The starting design is a 79-residue helical minibinder that rests its second and third helices against a loop-rich patch of its target, a cupredoxin domain-containing protein from Nitrosomonas.

Target: MSMPVTITMFAIAFIFWPTESWPFDRTEITKISQDVMNEQTISMDVLKKSFSPNKFTLRKGVPVKWVINVRELNECNEAIVIPQYGLEIKLQPGEQIIEFTPTESGMVPWSCWMGMIPGTFIVIDDDESKR

Starting binder: SRREARREAERLLRELRYELREARREARREGATADSRRRINSYERVIRHAERVLRSGPSYRELEKLIRDLRSAIDLYNN

The two are predicted to dock like this:
Amino acid sequence: MSMPVTITMFAIAFIFWPTESWPFDRTEITKISQDVMNEQTISMDVLKKSFSPNKFTLRKGVPVKWVINVRELNECNEAIVIPQYGLEIKLQPGEQIIEFTPTESGMVPWSCWMGMIPGTFIVIDDDESKR
Amino acid sequence: SRREARREAERLLRELRYELREARREARREGATADSRRRINSYERVIRHAERVLRSGPSYRELEKLIRDLRSAIDLYNN
Repeated sequence: MSMPVTITMFAIAFIFWPTESWPFDRTEITKISQDVMNEQTISMDVLKKSFSPNKFTLRKGVPVKWVINVRELNECNEAIVIPQYGLEIKLQPGEQIIEFTPTESGMVPWSCWMGMIPGTFIVIDDDESKR
Repeated sequence: SRREARREAERLLRELRYELREARREARREGATADSRRRINSYERVIRHAERVLRSGPSYRELEKLIRDLRSAIDLYNN
């Protein structure tokens, strides 16, 4: 009589599934997180006396797409310098896209080349727990 | 002329040095802040840049650029 074995499987299946199979597979969560975290996009206006916004939180190790809209160009804001990265970004009127990947967590100050218009990246370490 | 451009750059450099002294005085009177430290450091940076350019035997074109830079630095915080 093979039917008793089927009934036993039925009861065990209900007990073991509720918490692990919902709402999604751990592998799928990891893949989705990786795909979503493959790039981070920030947008900034360059004005005569300011960057707007002038502070961005970024994830360490995730490529950044920095969309820069130059509204008003002058002698100070014609370049952005990020000394910690050894970067100088020359600006032109209109939209520019700058790509980079932050490799160190913490505060990363940047500014116009004269240092008078400030900006900051705050780099956080989302994946440090994996170590 | 190049001589006239050099004299104008030197005049603007003296004006920027005055702005630095005033910014330092204000910070002493009111207490240093992150903003006042940044302003002071920025003036110091532009002054050092101007001094390097003026020592380098600059061309007329380099002097014209320096004049624009110095004017921009002076005007940025005062306007």

The patch centers on the target's greasy W113, M114 and M116. Binder S42, Y43, R45, V46 and H49 meet this group from helix 2, and D69, A73, L76 and Y77 from helix 3. Nearby, binder K65 forms a salt bridge with target E78.

All structures and outcomes here are computed predictions, not laboratory measurements. Each variant is compared with the parent sequence, the best design so far, and swaps always name binder residues.

## Positions 42 and 77

What does S42Q+Y77R do? It ranks far lower. S42 had hydrogen-bonded to the backbone of target G115, and both original residues touched target M116. The variant has no reliable placement, so neither swap can be singled out.

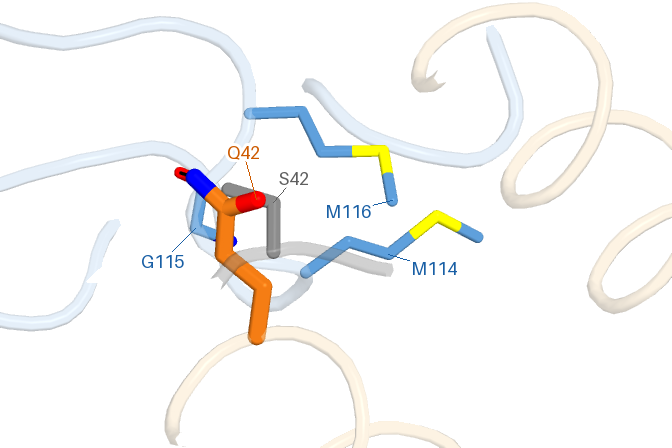
S42Q beside target M114, G115 and M116, with the old side chain gray, the new one orange and target residues blue. The close-ups each come from a single predicted structure, whose polar contacts are dashed; a bond that most other predictions lack is treated as absent in the text.

## Three alanines

How does S42A+K65A+R68A fare? It ranks far lower, with no dependable docking. Alanines cannot supply the serine's hydrogen bond, the lysine's salt bridge or the arginine's reach to target E75, though which loss matters is unclear.

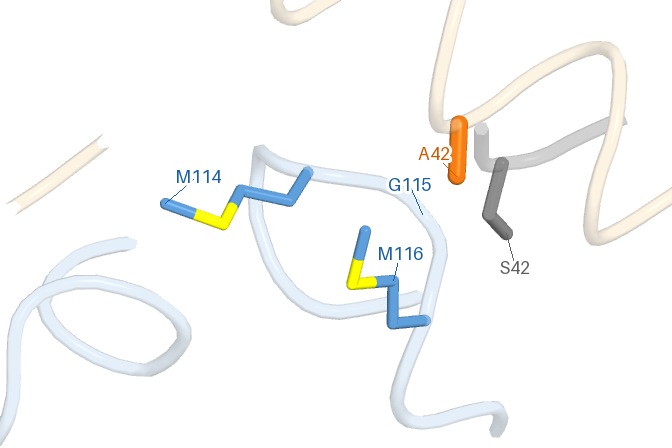
S42A beside target M114, G115 and M116.

## Helix 1 and the tail

What about E22R+N79D? The ranking hardly moves, and the parent sequence stays. Position 22 makes no lasting contact either way, while position 79 trades a backbone hydrogen bond to target K49 for simple contact.

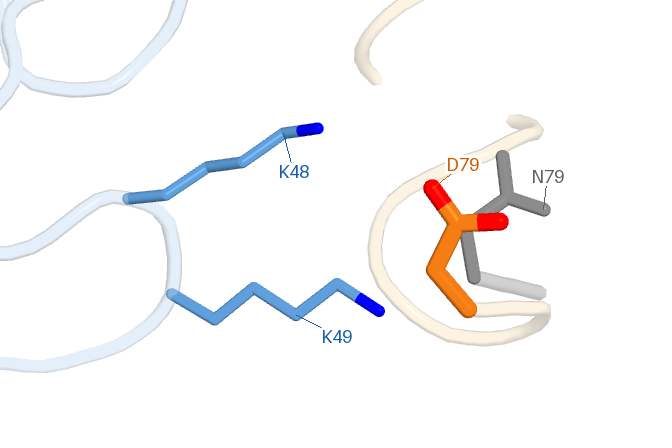
N79D near target K48 and K49.

## The middle of helix 3

Where does D69S+A73I land? Lower, and its placement is uncertain. D69 had lain against target W113 and M114, and A73 against M116. Serine may cover too little, or branched isoleucine may crowd the interface.

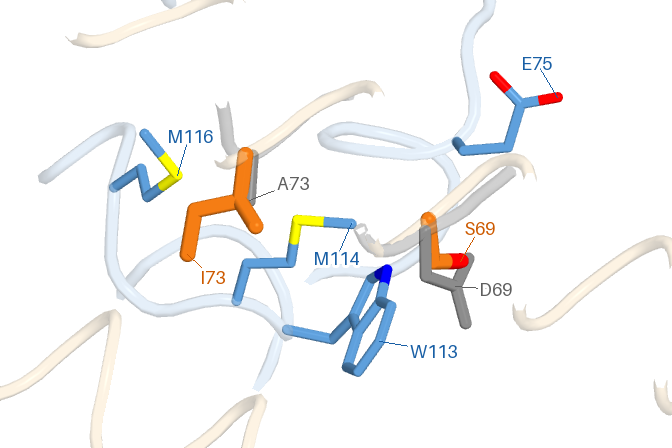
D69S+A73I with target E75, W113, M114 and M116.

## Two neighboring charges

What follows from R68F+D69A? The variant ranks far lower and finds no convincing seat. It replaces the arginine touching target E75 and shortens the side chain against target W113 and M114; either could be costly.

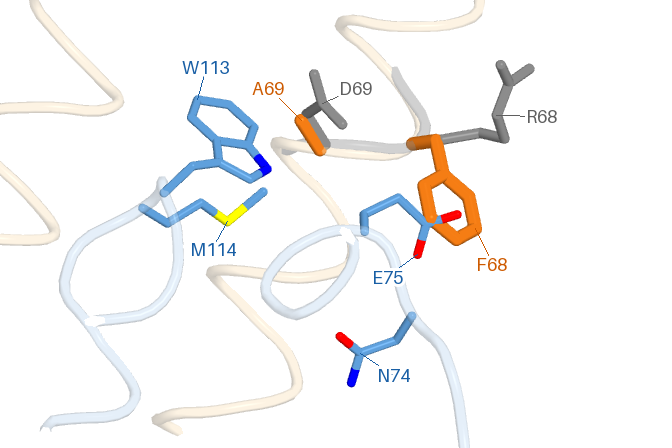
R68F+D69A, overlaid on the earlier pose, with target N74, E75, W113 and M114.

## Positions 68 and 77

Does R68K+Y77N change things? It ranks about level and is not kept. Lysine, also long and positive, preserves the contact with target E75. N77 lets go of target M116, suggesting the tyrosine's contact is dispensable.

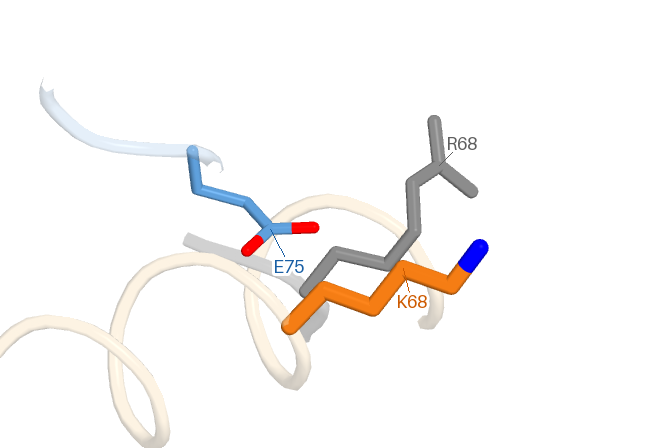
R68K beside target E75.

## Positions 45 and 77

And R45K+Y77D? It roughly ties with the parent sequence, which stays. K45 reproduces the arginine's hydrogen bond to the target W113 backbone and its contact with M114. Position 77 again leaves target M116 at little apparent cost.

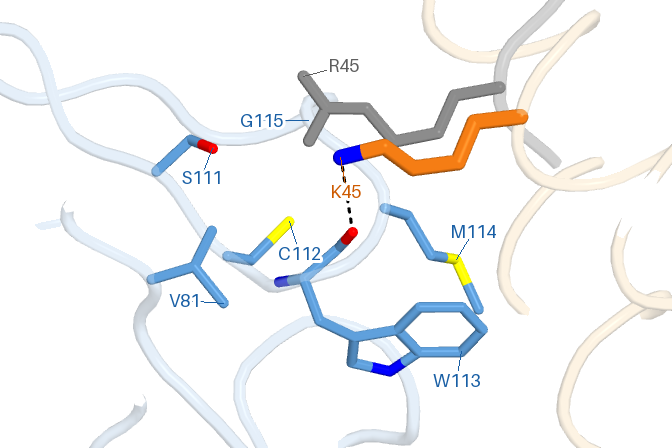
R45K near target W113, M114 and G115.

## Along helix 2

How does S42V+R45Y+V46I compare? It ranks far lower, without a trustworthy docked arrangement. The original trio fits against target residues W113 to M116, so added bulk or altered hydrogen bonding may spoil that fit.

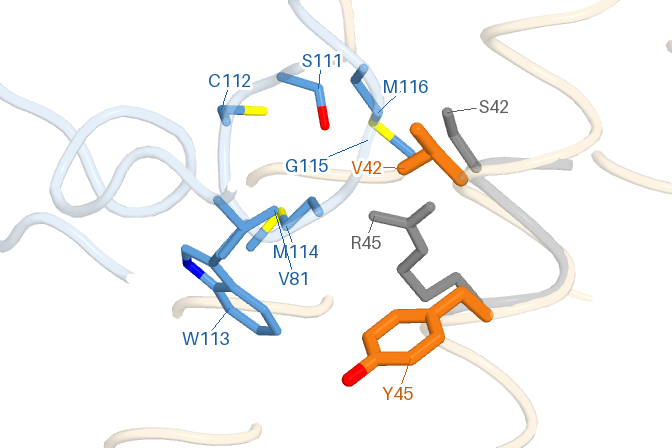
S42V+R45Y, overlaid on the earlier pose, with target W113 through M116.

## The C-terminal end

What happens with L76F+Y77P+N79D? It ranks far higher and becomes the parent sequence. F76 keeps the leucine's contacts with target K49 and M116, exchanges target C76 for I117, and adds a backbone hydrogen bond to K49. P77 only grazes that lysine, while D79 retains its backbone bond there and gains a salt bridge with target K48. The larger ring and the charge pair plausibly both help, but they arrive together.

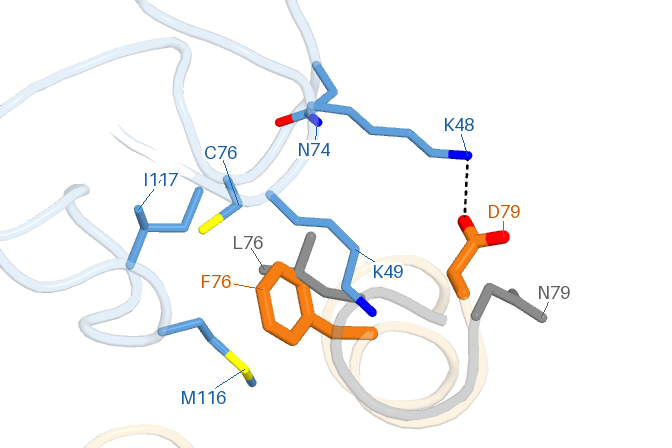
L76F+N79D with target K48, K49, C76, M116 and I117.

## Positions 34 and 42

What does A34E+S42A bring? The variant ranks higher, and both swaps carry forward. Position 34 has no stable target contact before or after. A42 gives up hydrogen bonds to the backbone of target M114, G115 and M116, yet still nestles against the latter two. Small size may matter more here than a hydroxyl.

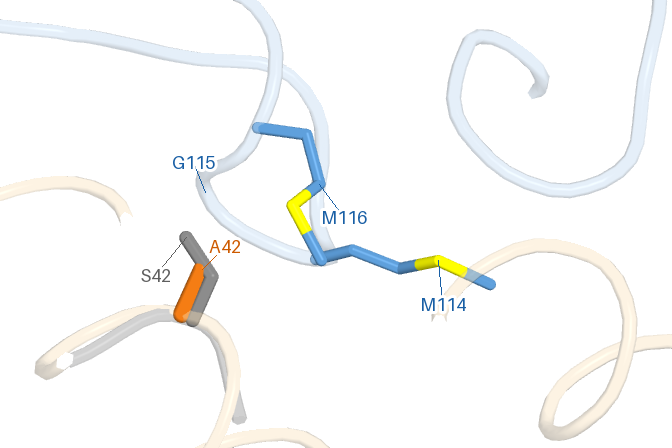
S42A against target M114, G115 and M116.

## Two aromatic positions

How does Y43F+F76L turn out? It ranks far lower. F43 still touches target M116, but L76 loses target I117 and K49, lying against C76 and M116. New contacts from binder P77 and D79 do not compensate. This points to phenylalanine's value at 76, although Y43F could contribute.

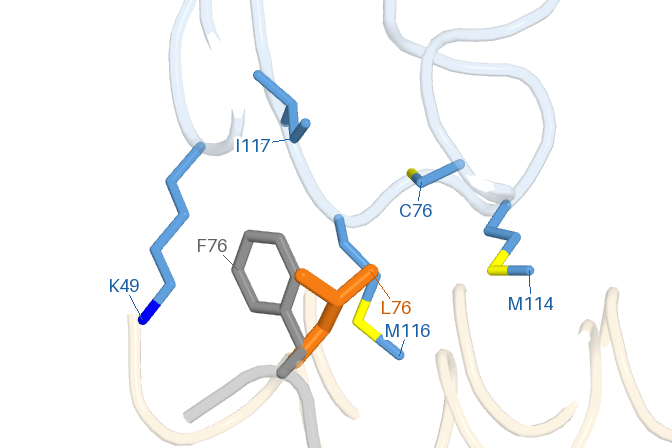
F76L with target K49, C76, M116 and I117.

## Two serines

What is the effect of D69S+N78S? A lower rank. S69 removes a negative charge near target E78 but loses target M114, and S78 no longer brushes target K49. Binder K65 gains a salt bridge with target E75, so lost packing may outweigh friendlier electrostatics.

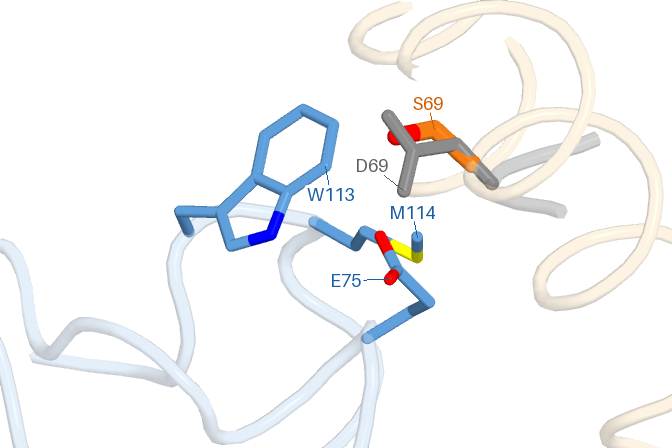
D69S near target E75, W113 and M114.

## Positions 6, 22 and 39

Where does R6Y+E22R+R39F rank? Far lower, with no clear docking position. None of the original residues holds a persistent target contact, so the contacts do not explain this result.

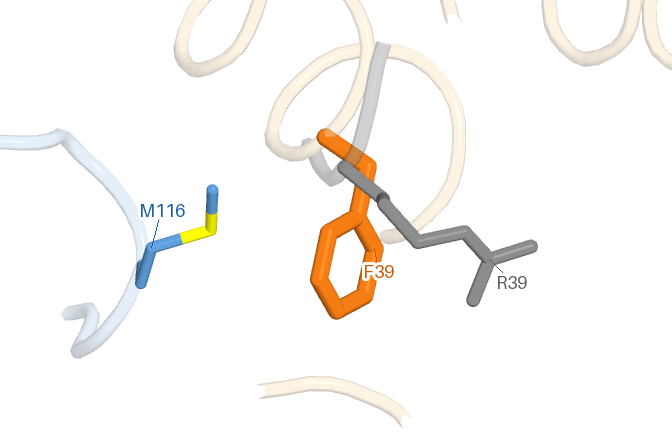
R39F shown with target M116.

## Along helix 3

What comes of R68F+A73N+F76W? It ranks far lower and cannot be placed reliably. Phenylalanine cannot keep the salt bridge R68 now makes with target E75. Asparagine puts a polar group near the target's methionines, and tryptophan may overfill the space F76 occupies.

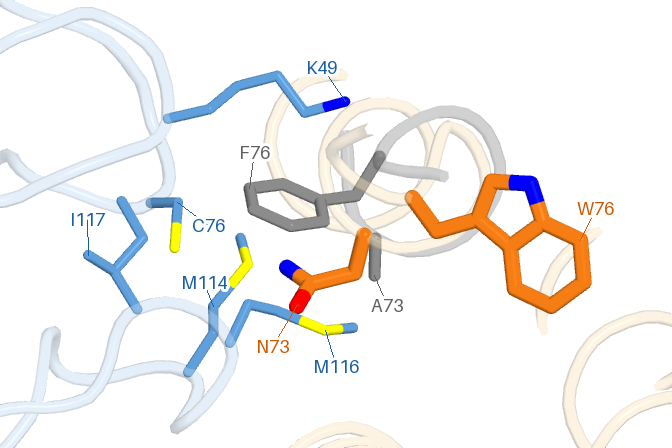
A73N+F76W, overlaid on the earlier pose, with target K49, M114, M116 and I117.

## Positions 42, 45 and 78

How about A42L+R45W+N78D? This variant ranks far lower, its placement unresolved. N78 had only skimmed target K49, so a likelier cause is the extra bulk where A42 and R45 met the target's W113 to M116 loop.

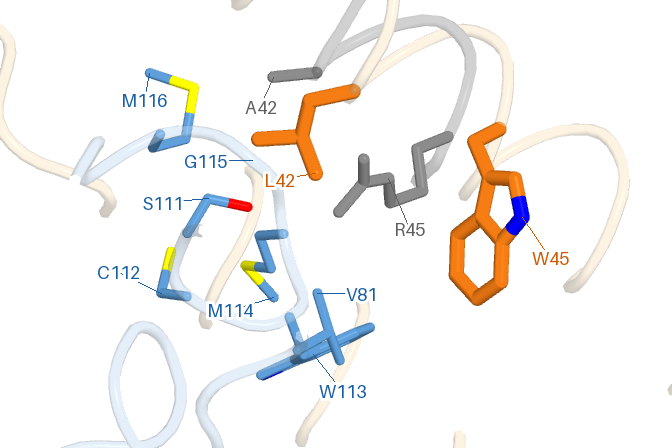
A42L+R45W beside target W113 through M116.

## Two glutamines

What does A42Q+R45Q yield? A far lower rank and no settled pose. Glutamine can form hydrogen bonds, but it may be too large for the spot beside target G115, or too short to copy the arginine's bond to target W113.

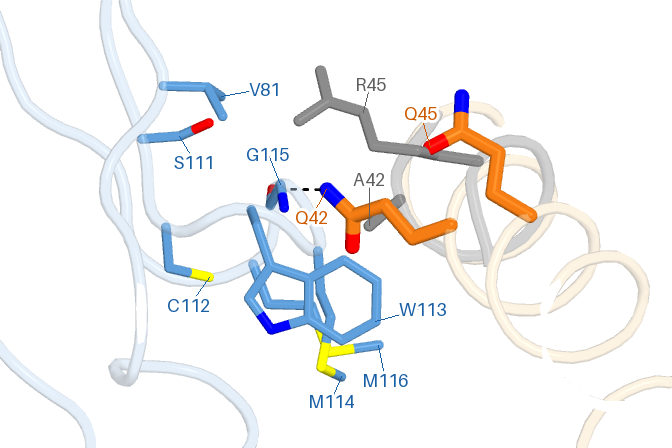
A42Q+R45Q beside target W113 through M116.

## Positions 45 and 72

How does R45V+S72F do? It ranks higher and takes over as the parent sequence. Where S72 touched only target E75, F72 spreads across target N74, E75, C76, M114 and M116. V45 loses the backbone hydrogen bond but leans on target W113 and M114. The broader packing appears to outweigh that loss, even as binder A42 leaves target G115 and binder Y43 leaves M116. Neither swap is tested alone.

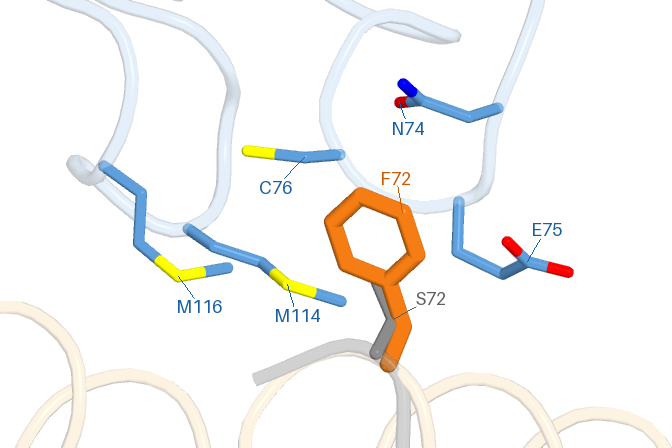
S72F with target N74, E75, C76, M114 and M116.

## Positions 42 and 72

What results from A42L+F72V? The design ranks far lower and lacks a credible docking. Leucine may crowd target M116 where alanine fitted, while valine probably cannot span the surface that F72 covered.

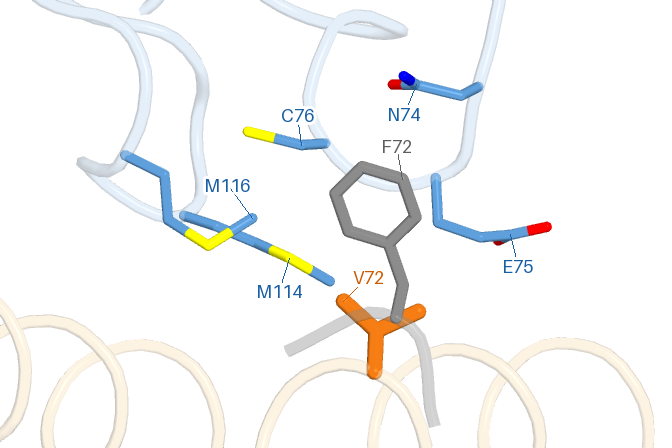
F72V with target N74, E75, C76, M114 and M116.

## Charge reversals and an isoleucine

Where does R38E+A42I+D69K stand? It ranks far lower, and the binder shifts. E38 loses the arginine's contacts with target M116 and P118, although I42 still touches M116 and K69 still meets W113 and M114. Binder V45 loses target W113 and M114, and V46 moves from M114 to M116. New contacts from binder R68 to target E78 and W113 do not offset the changes. Bulk at 42 may again contribute.

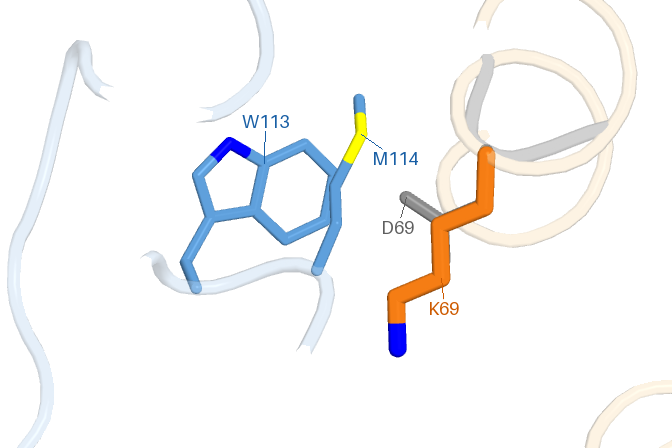
D69K with target W113 and M114, the old binder overlaid on the new pose.

## The resulting design

The best design carries A34E+S42A+R45V+S72F+L76F+Y77P+N79D. It ranks far higher than the start, and its interface is predicted with confidence.

Final binder: SRREARREAERLLRELRYELREARREARREGATEDSRRRINAYEVVIRHAERVLRSGPSYRELEKLIRDLRFAIDFPND

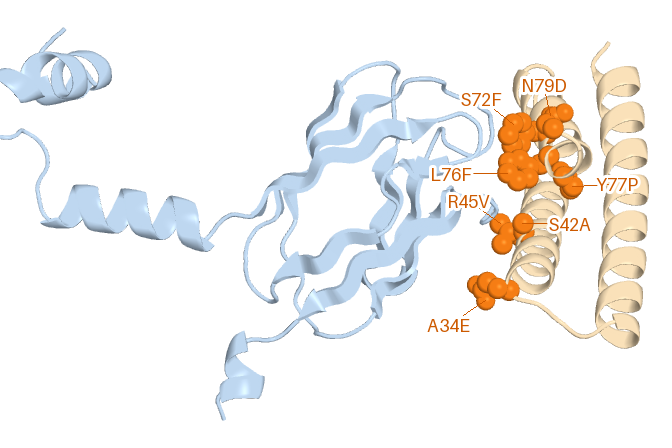
The final complex, with the target pale blue, the binder pale orange and side chains that differ from the start as orange spheres.

## What this target wants

The predictions favor nonpolar coverage of target W113, M114 and M116. On binder helix 3, that means phenylalanine at 72, spanning both methionines, and at 76, reaching target M116, I117 and K49. On helix 2, they favor a small residue at 42, with V45, V46 and H49 covering target W113 and M114, and R38 reaching target P118.

Around this core, the favored designs keep positive side chains at binder 65 and 68, facing target E78 and E75, and a backbone hydrogen bond from binder 79 to target K49. They also retain D69, apparently for its packing, despite the nearby like charge. Binder 77 appears more forgiving.

The things to avoid are enlarging 42, replacing either phenylalanine, trimming 69 and removing the positive charge at 68. Every variant with such a change ranks lower, though always alongside other swaps, so these lessons are inferences from the predicted pattern.